Scientist: The target is an ABC-type transport auxiliary lipoprotein component domain-containing protein from Hyphomicrobiales.

Target sequence: MAFLTQDIARRAFLPSLFAAILSLSACSSGAPLQTYDLTAIASAPRPVRGVHGQIIVTEPVASTALDSDRVLVRPQPETLAYLGGAKWSARLPALVQTRLIQSFENARALKAVGRPGDRSSADYDLTTEIRSFEIDVQSGQAVVEIAAKLVQDASGRVAAARIFTARVPASAADGVAATTALDAALGRVMGEIVTWTAGRG

Starting binder: DVERVIRKIKEAGGNPKKWNVIEYELAQPIEELAREDPEAAKEYIREVRARLRAMDPPEDQQAYVASLDDRLEEMLEKLQ

Colleague: All structures and binding outcomes here are predictions, with no measurements behind them.

Scientist: The first binder mutant has arginine in place of Lys10, which has no stable target contact, and glutamate in place of Arg35, which rests against target Leu33. What happens?

Colleague: It is a large predicted loss. Arg10 makes no lasting contact, and Glu35 only grazes target Leu33 and nearby loops. Lost packing may contribute, but neither edit is tested alone.

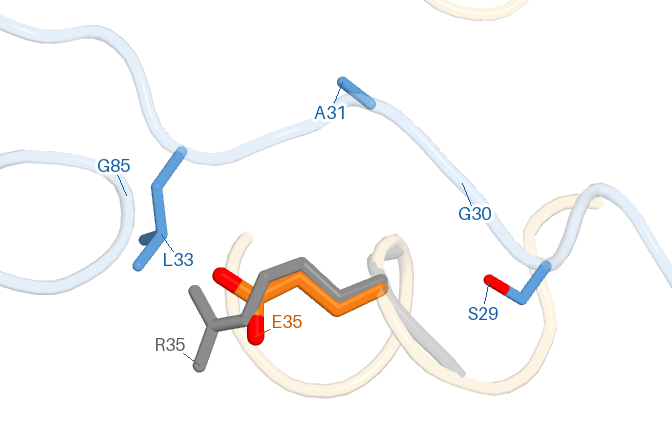
Glutamate (orange) in place of Arg35 (gray), with target residues including Leu33 and Gly85 in blue. Dashes in these pictures mark polar contacts in a single prediction; the text follows the consensus of the predictions, so the two can differ.

Scientist: What about glutamate in place of Arg35 again, with phenylalanine in place of Asn20, which hydrogen-bonds to target Gln138's backbone?

Colleague: That is predicted to bind better and becomes the parent sequence. The binder shifts, settling Phe20 against target Ile135, Val137, Gly140, Ala170, Ala172 and Ala173. Glu35 touches target Leu33, forms a salt bridge with Arg70 and hydrogen-bonds to Gly85's backbone. The ring probably suits that nonpolar patch, and the shift may let glutamate reach its partners.

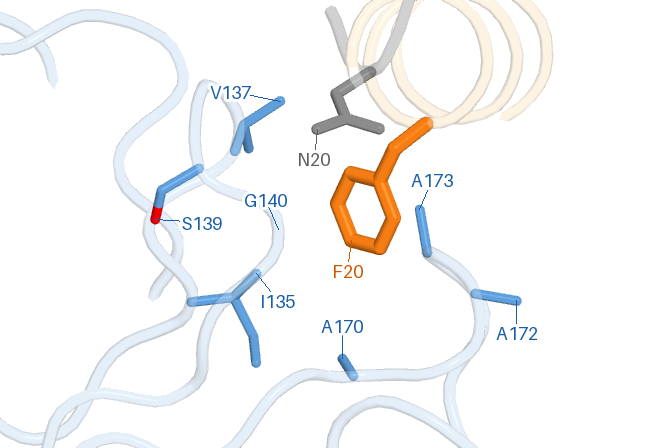
Phenylalanine in place of Asn20, with target Ile135, Val137 and Ala172.

Scientist: Next comes methionine in place of Phe20 on that patch, and leucine in place of Gln28, which hydrogen-bonds to the backbone of target Tyr82 and Gly84.

Colleague: The pair is expected to hurt badly, and no reliable binding arrangement emerges. Leucine's side chain cannot make those hydrogen bonds, and flexible methionine may fit less snugly than a ring.

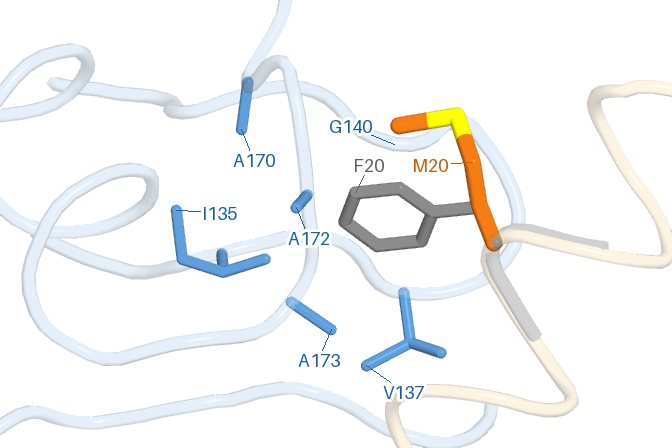
Methionine in place of Phe20, overlaid on the parent pose beside target Ile135 and Val137.

Scientist: And serine in place of Phe20, with aspartate in place of Asn15, a loop residue without a steady target partner?

Colleague: Predicted binding is much weaker, with the binder's placement uncertain. Small, polar serine probably leaves the nonpolar patch uncovered, though aspartate could also contribute.

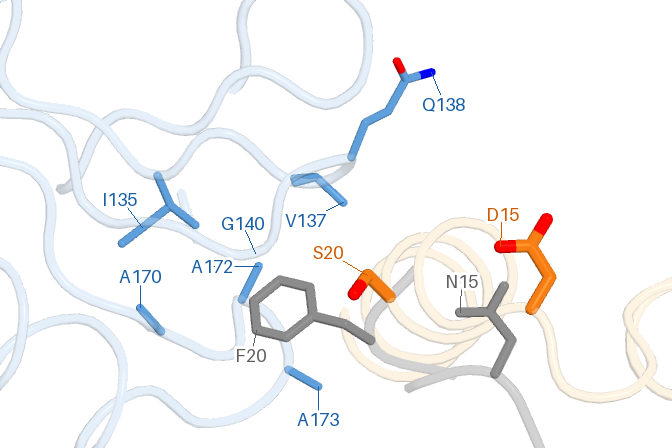
Serine in place of Phe20 and aspartate in place of Asn15, with target Val137 and Gln138.

Scientist: Suppose we put alanine in place of Glu35, the partner of target Arg70, and tyrosine in place of Arg71, which lies against target Asp174.

Colleague: That gives a far poorer predicted binder, without a dependable pose. Each edit removes a charge that complements the target, so either could be responsible.

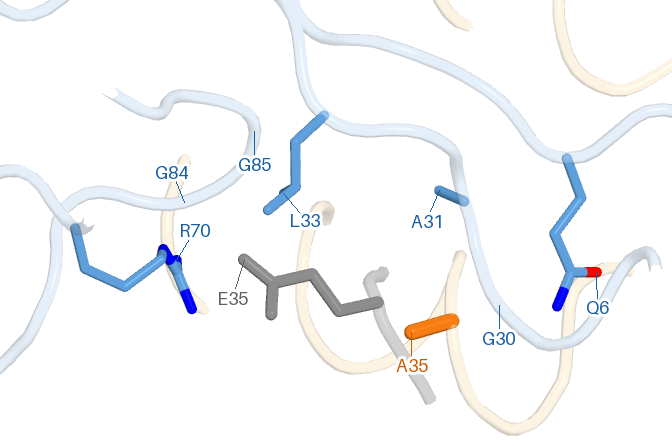
Alanine in place of Glu35, with target Leu33, Arg70 and Gly85.

Scientist: How about leucine in place of Phe20, plus tyrosine in place of Val21, which contacts target Val137 and Gln138?

Colleague: Binding is predicted to weaken sharply. The binder docks differently, with Leu20 against target Gly187 and Arg188, and Tyr21 hydrogen-bonded to target Ala42's backbone. The reshaped surface may no longer match the original site.

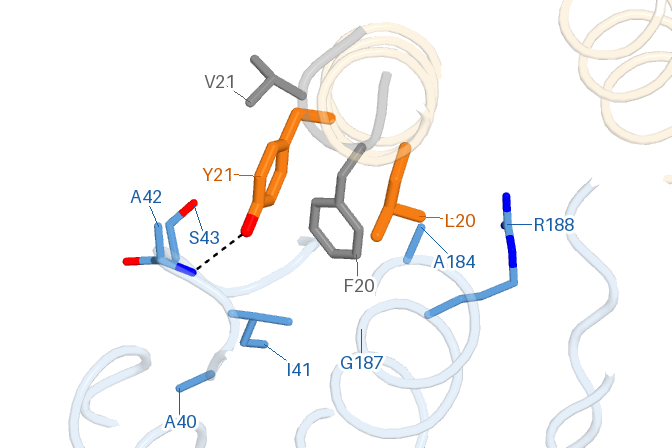
Leucine in place of Phe20 and tyrosine in place of Val21, with target Ala42, Gly187 and Arg188.

Scientist: Binder Tyr24 touches target Val73, Pro75, Leu83 and Val137. What of serine in place of Tyr24, with phenylalanine in place of the backbone-binding Gln28?

Colleague: The predicted loss is large, and the complex cannot be modelled confidently. Serine likely gives up broad packing, while phenylalanine lacks glutamine's hydrogen-bonding amide.

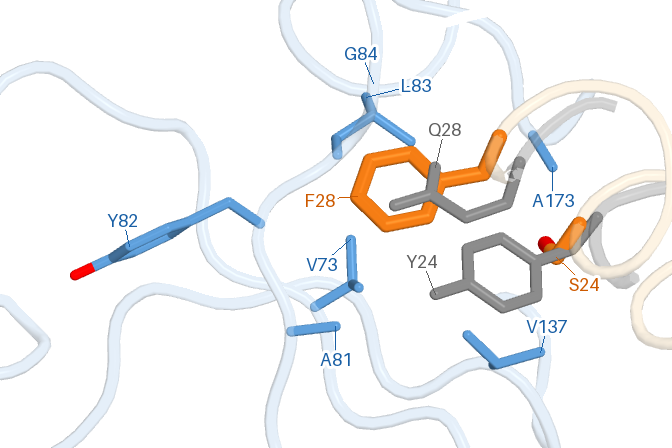
Serine in place of Tyr24 and phenylalanine in place of Gln28, overlaid on the parent pose beside target Val73, Tyr82 and Leu83.

Scientist: Now take tryptophan in place of both Ala34, whose backbone hydrogen-bonds to target Ala31, and Glu35, which pairs with target Arg70.

Colleague: This mutant is predicted to bind far worse. Both rings lie against target Gly30 and Pro32, but the binder shifts and its Gln28 loses hold of target Tyr82, Leu83 and Gly84. The added bulk apparently cannot make up for those contacts and the salt bridge.

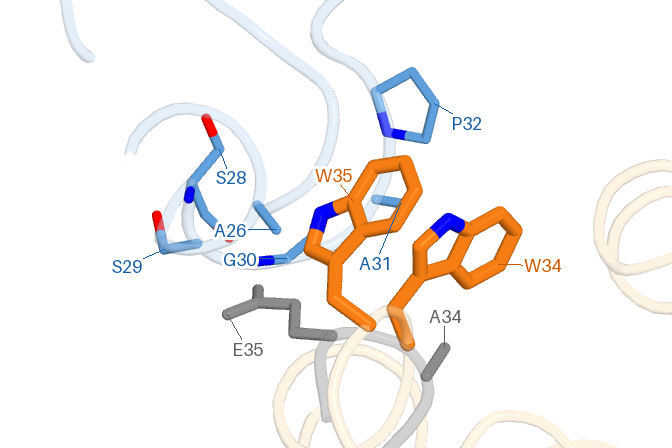
Tryptophan in place of Ala34 and Glu35, with target Gly30, Ala31 and Pro32.

Scientist: What about tyrosine in place of Lys17 and glutamine in place of Glu36? The originals only brush target Gln138 and Ser29, respectively.

Colleague: Together they are expected to hurt greatly, leaving no trustworthy pose. Such faint original contacts don't explain why.

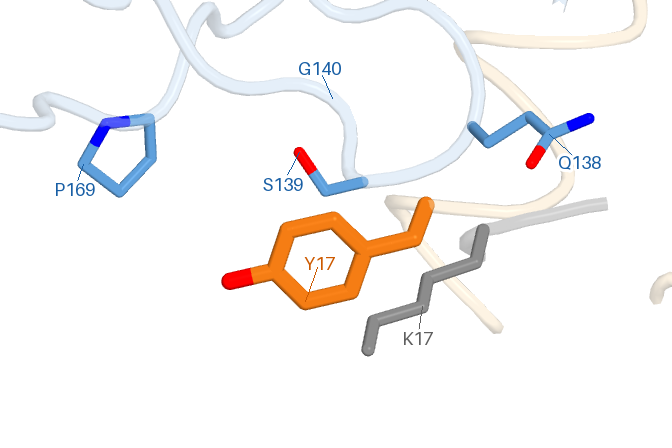
Tyrosine in place of Lys17, with target Gln138 and Ser139.

Scientist: And tryptophan in place of Phe20 on the nonpolar patch, with asparagine in place of Arg71 beside target Asp174?

Colleague: That brings a steep predicted loss and no convincing placement. The larger ring may crowd the patch, or losing arginine's charge may matter.

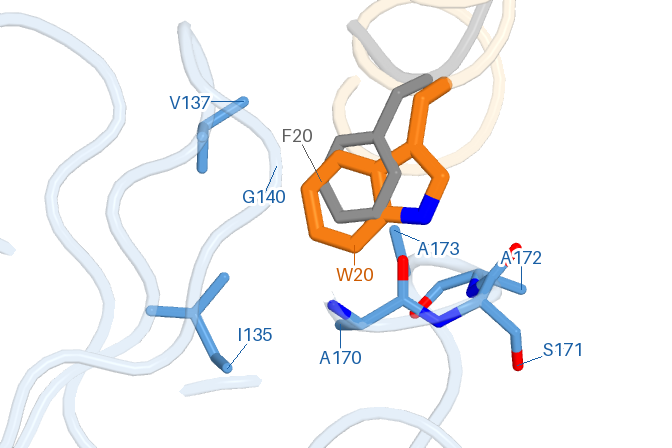
Tryptophan in place of Phe20, overlaid on the parent pose beside target Ile135, Val137 and Ala172.

Scientist: Another mutant combines glutamine in place of Glu36, which skims target Ser29, with methionine in place of Arg71.

Colleague: It is a much poorer predicted binder, with its position unresolved. A positive charge near target Asp174 may be useful, but this pair doesn't isolate it.

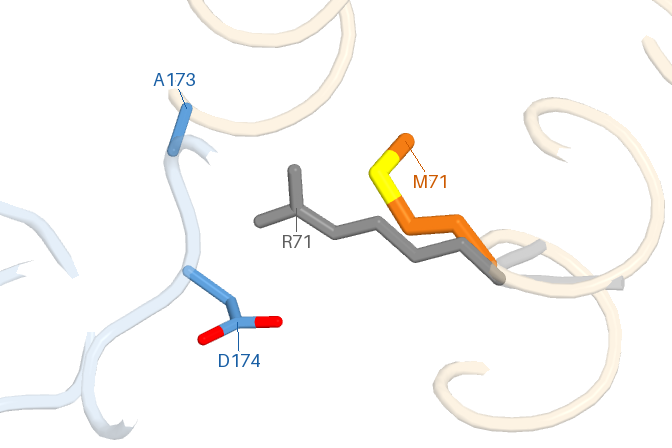
Methionine in place of Arg71, with target Ala173 and Asp174.

Scientist: What happens with leucine in place of Trp19 and phenylalanine in place of Tyr64? Neither original consistently touches the target.

Colleague: They are predicted to strengthen binding, and both enter the parent sequence. Neither new residue makes steady target contact, but binder Glu23 now rests against target Ala172. Adjusted packing within the binder might be responsible, though the contacts don't settle it.

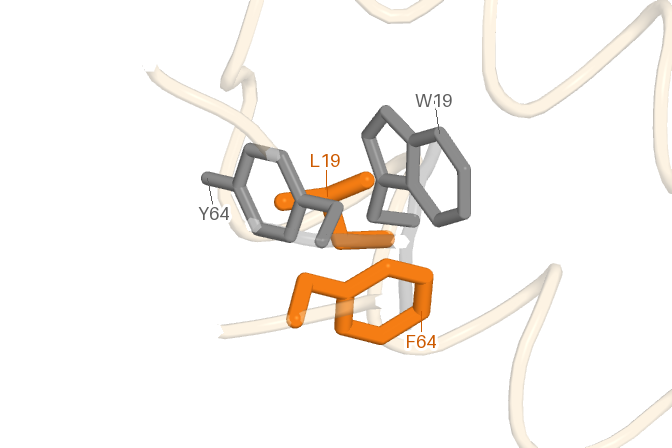
Leucine in place of Trp19 and phenylalanine in place of Tyr64, with no target residue near enough to show.

Scientist: Next is alanine in place of Val21, against target Val137 and Gln138, with lysine in place of Gln28, bonded to target Tyr82 and Gly84.

Colleague: A large predicted loss follows. Ala21 merely grazes target Val137, and Lys28 hardly reaches target Tyr82. Binder Ala34 and Glu35 also lose their hydrogen bonds to the target backbone, suggesting that the interface loosens along the helix.

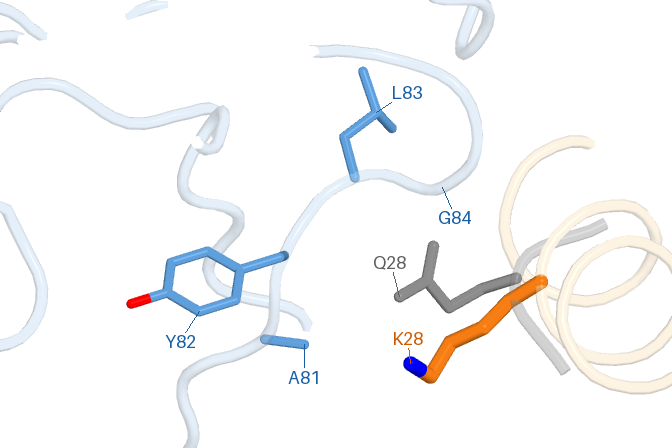
Lysine in place of Gln28, with target Tyr82, Leu83 and Gly84.

Scientist: Binder Glu23 touches target Ala172 and hydrogen-bonds to Ala173's backbone, but sits near the similarly charged Asp174. What about valine in place of Glu23, with glutamate in place of Phe20?

Colleague: That is predicted to bind much worse, with no reliable pose. Charge on the nonpolar patch and a lost hydrogen bond probably outweigh any relief from repulsion.

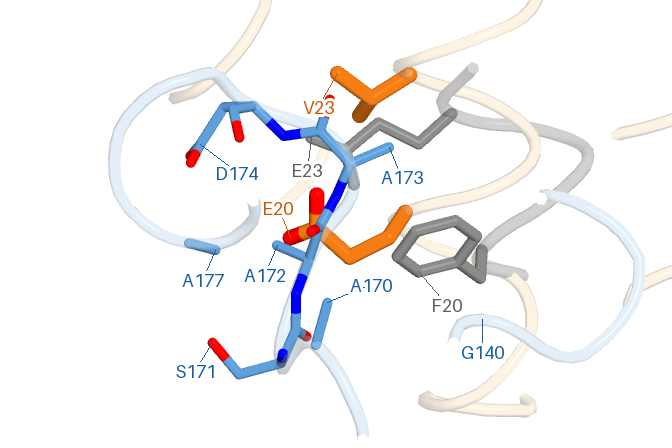
Glutamate in place of Phe20 and valine in place of Glu23, overlaid on the parent pose beside target Ala172, Ala173 and Asp174.

Scientist: And aspartate in place of Glu36, now without a steady target contact, plus tryptophan in place of Leu79, which brushes target Ala31?

Colleague: Predicted binding is about the same, so the parent sequence stays. Trp79 leans on target Ala31, and Asp36 skims target Ser28 and Gly30. These peripheral contacts seem to add little.

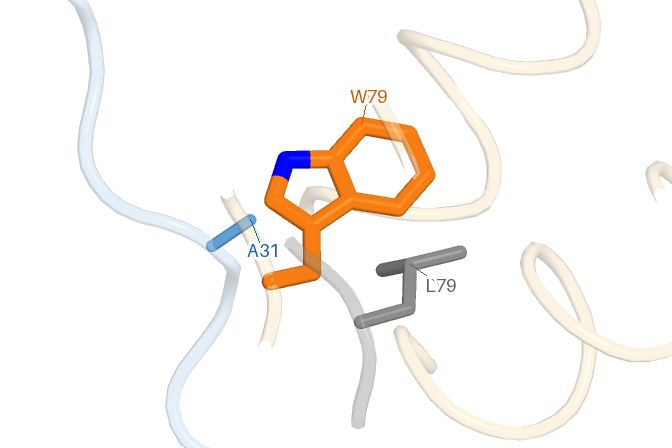
Tryptophan in place of Leu79, with target Ala31.

Scientist: What about isoleucine in place of Phe20 and phenylalanine in place of Tyr24? Both originals cover nonpolar surface around target Val137.

Colleague: They are expected to hurt severely, and the docking becomes uncertain. Branched isoleucine may fit poorly, or tyrosine's hydroxyl may matter. Being hydrophobic is apparently not enough.

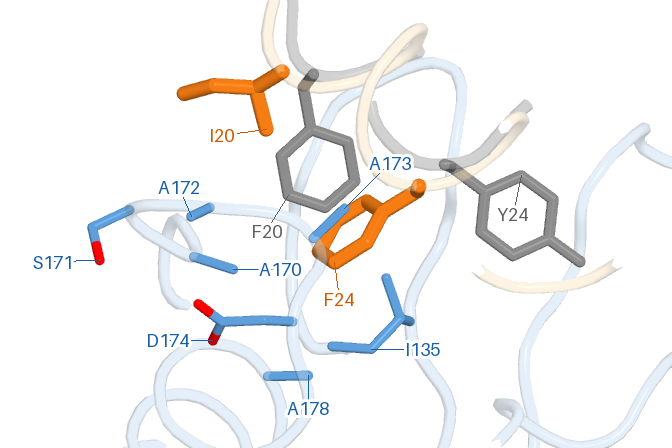
Isoleucine in place of Phe20 and phenylalanine in place of Tyr24, overlaid on the parent pose beside target Ile135 and Ala172.

Scientist: How about histidine in place of Lys17, which lightly touches target Gln138 and Ser139, and methionine in place of Glu36, which lacks a steady partner?

Colleague: There is essentially no predicted change, and neither edit is kept. His17 hydrogen-bonds to target Ser139's backbone, while Met36 grazes target Gly30. The new bond may do little more than replace one with water.

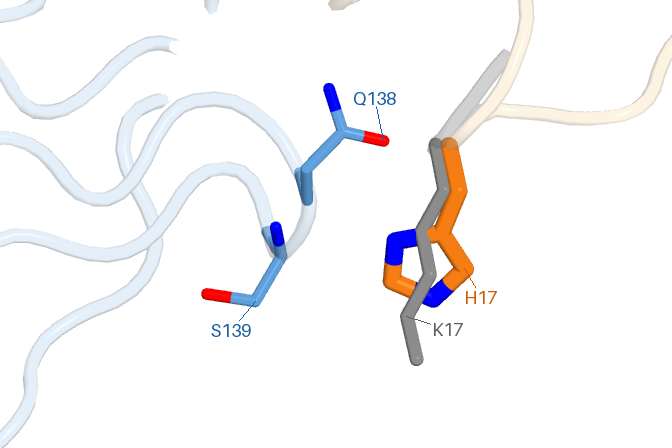
Histidine in place of Lys17, with target Gln138 and Ser139.

Scientist: Which design comes out best overall?

Colleague: The one with leucine in place of Trp19, phenylalanine in place of Asn20, glutamate in place of Arg35 and phenylalanine in place of Tyr64. It is predicted to bind far better than the starting binder, with a confidently modelled interface.

Final binder: DVERVIRKIKEAGGNPKKLFVIEYELAQPIEELAEEDPEAAKEYIREVRARLRAMDPPEDQQAFVASLDDRLEEMLEKLQ

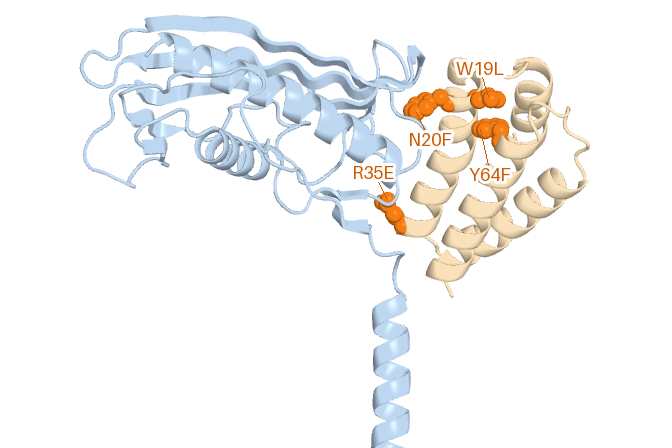
The final complex, with the target pale blue, the binder pale orange and the changed side chains as orange spheres.

Scientist: So what does this target want from a binder?

Colleague: The predictions favor an interface carried by the binder's second helix. Phe20 covers the nonpolar patch around target Ile135, Val137 and Ala172, with compact Val21 beside it and aromatic Tyr24 reaching target Val73, Pro75 and Leu83. Polar side chains complete the fit: Glu23 and Gln28 hydrogen-bond to the target backbone, acidic Glu35 pairs with target Arg70, and basic Arg71, from the fourth helix, lies against target Asp174. Leu19 and Phe64 are favored together despite lacking steady target contacts.

The predictions argue against replacing Phe20, giving up Gln28's amide or those complementary charges, and crowding binder positions 34 and 35 with large rings. Because the edits come in pairs, each single-position preference remains an inference.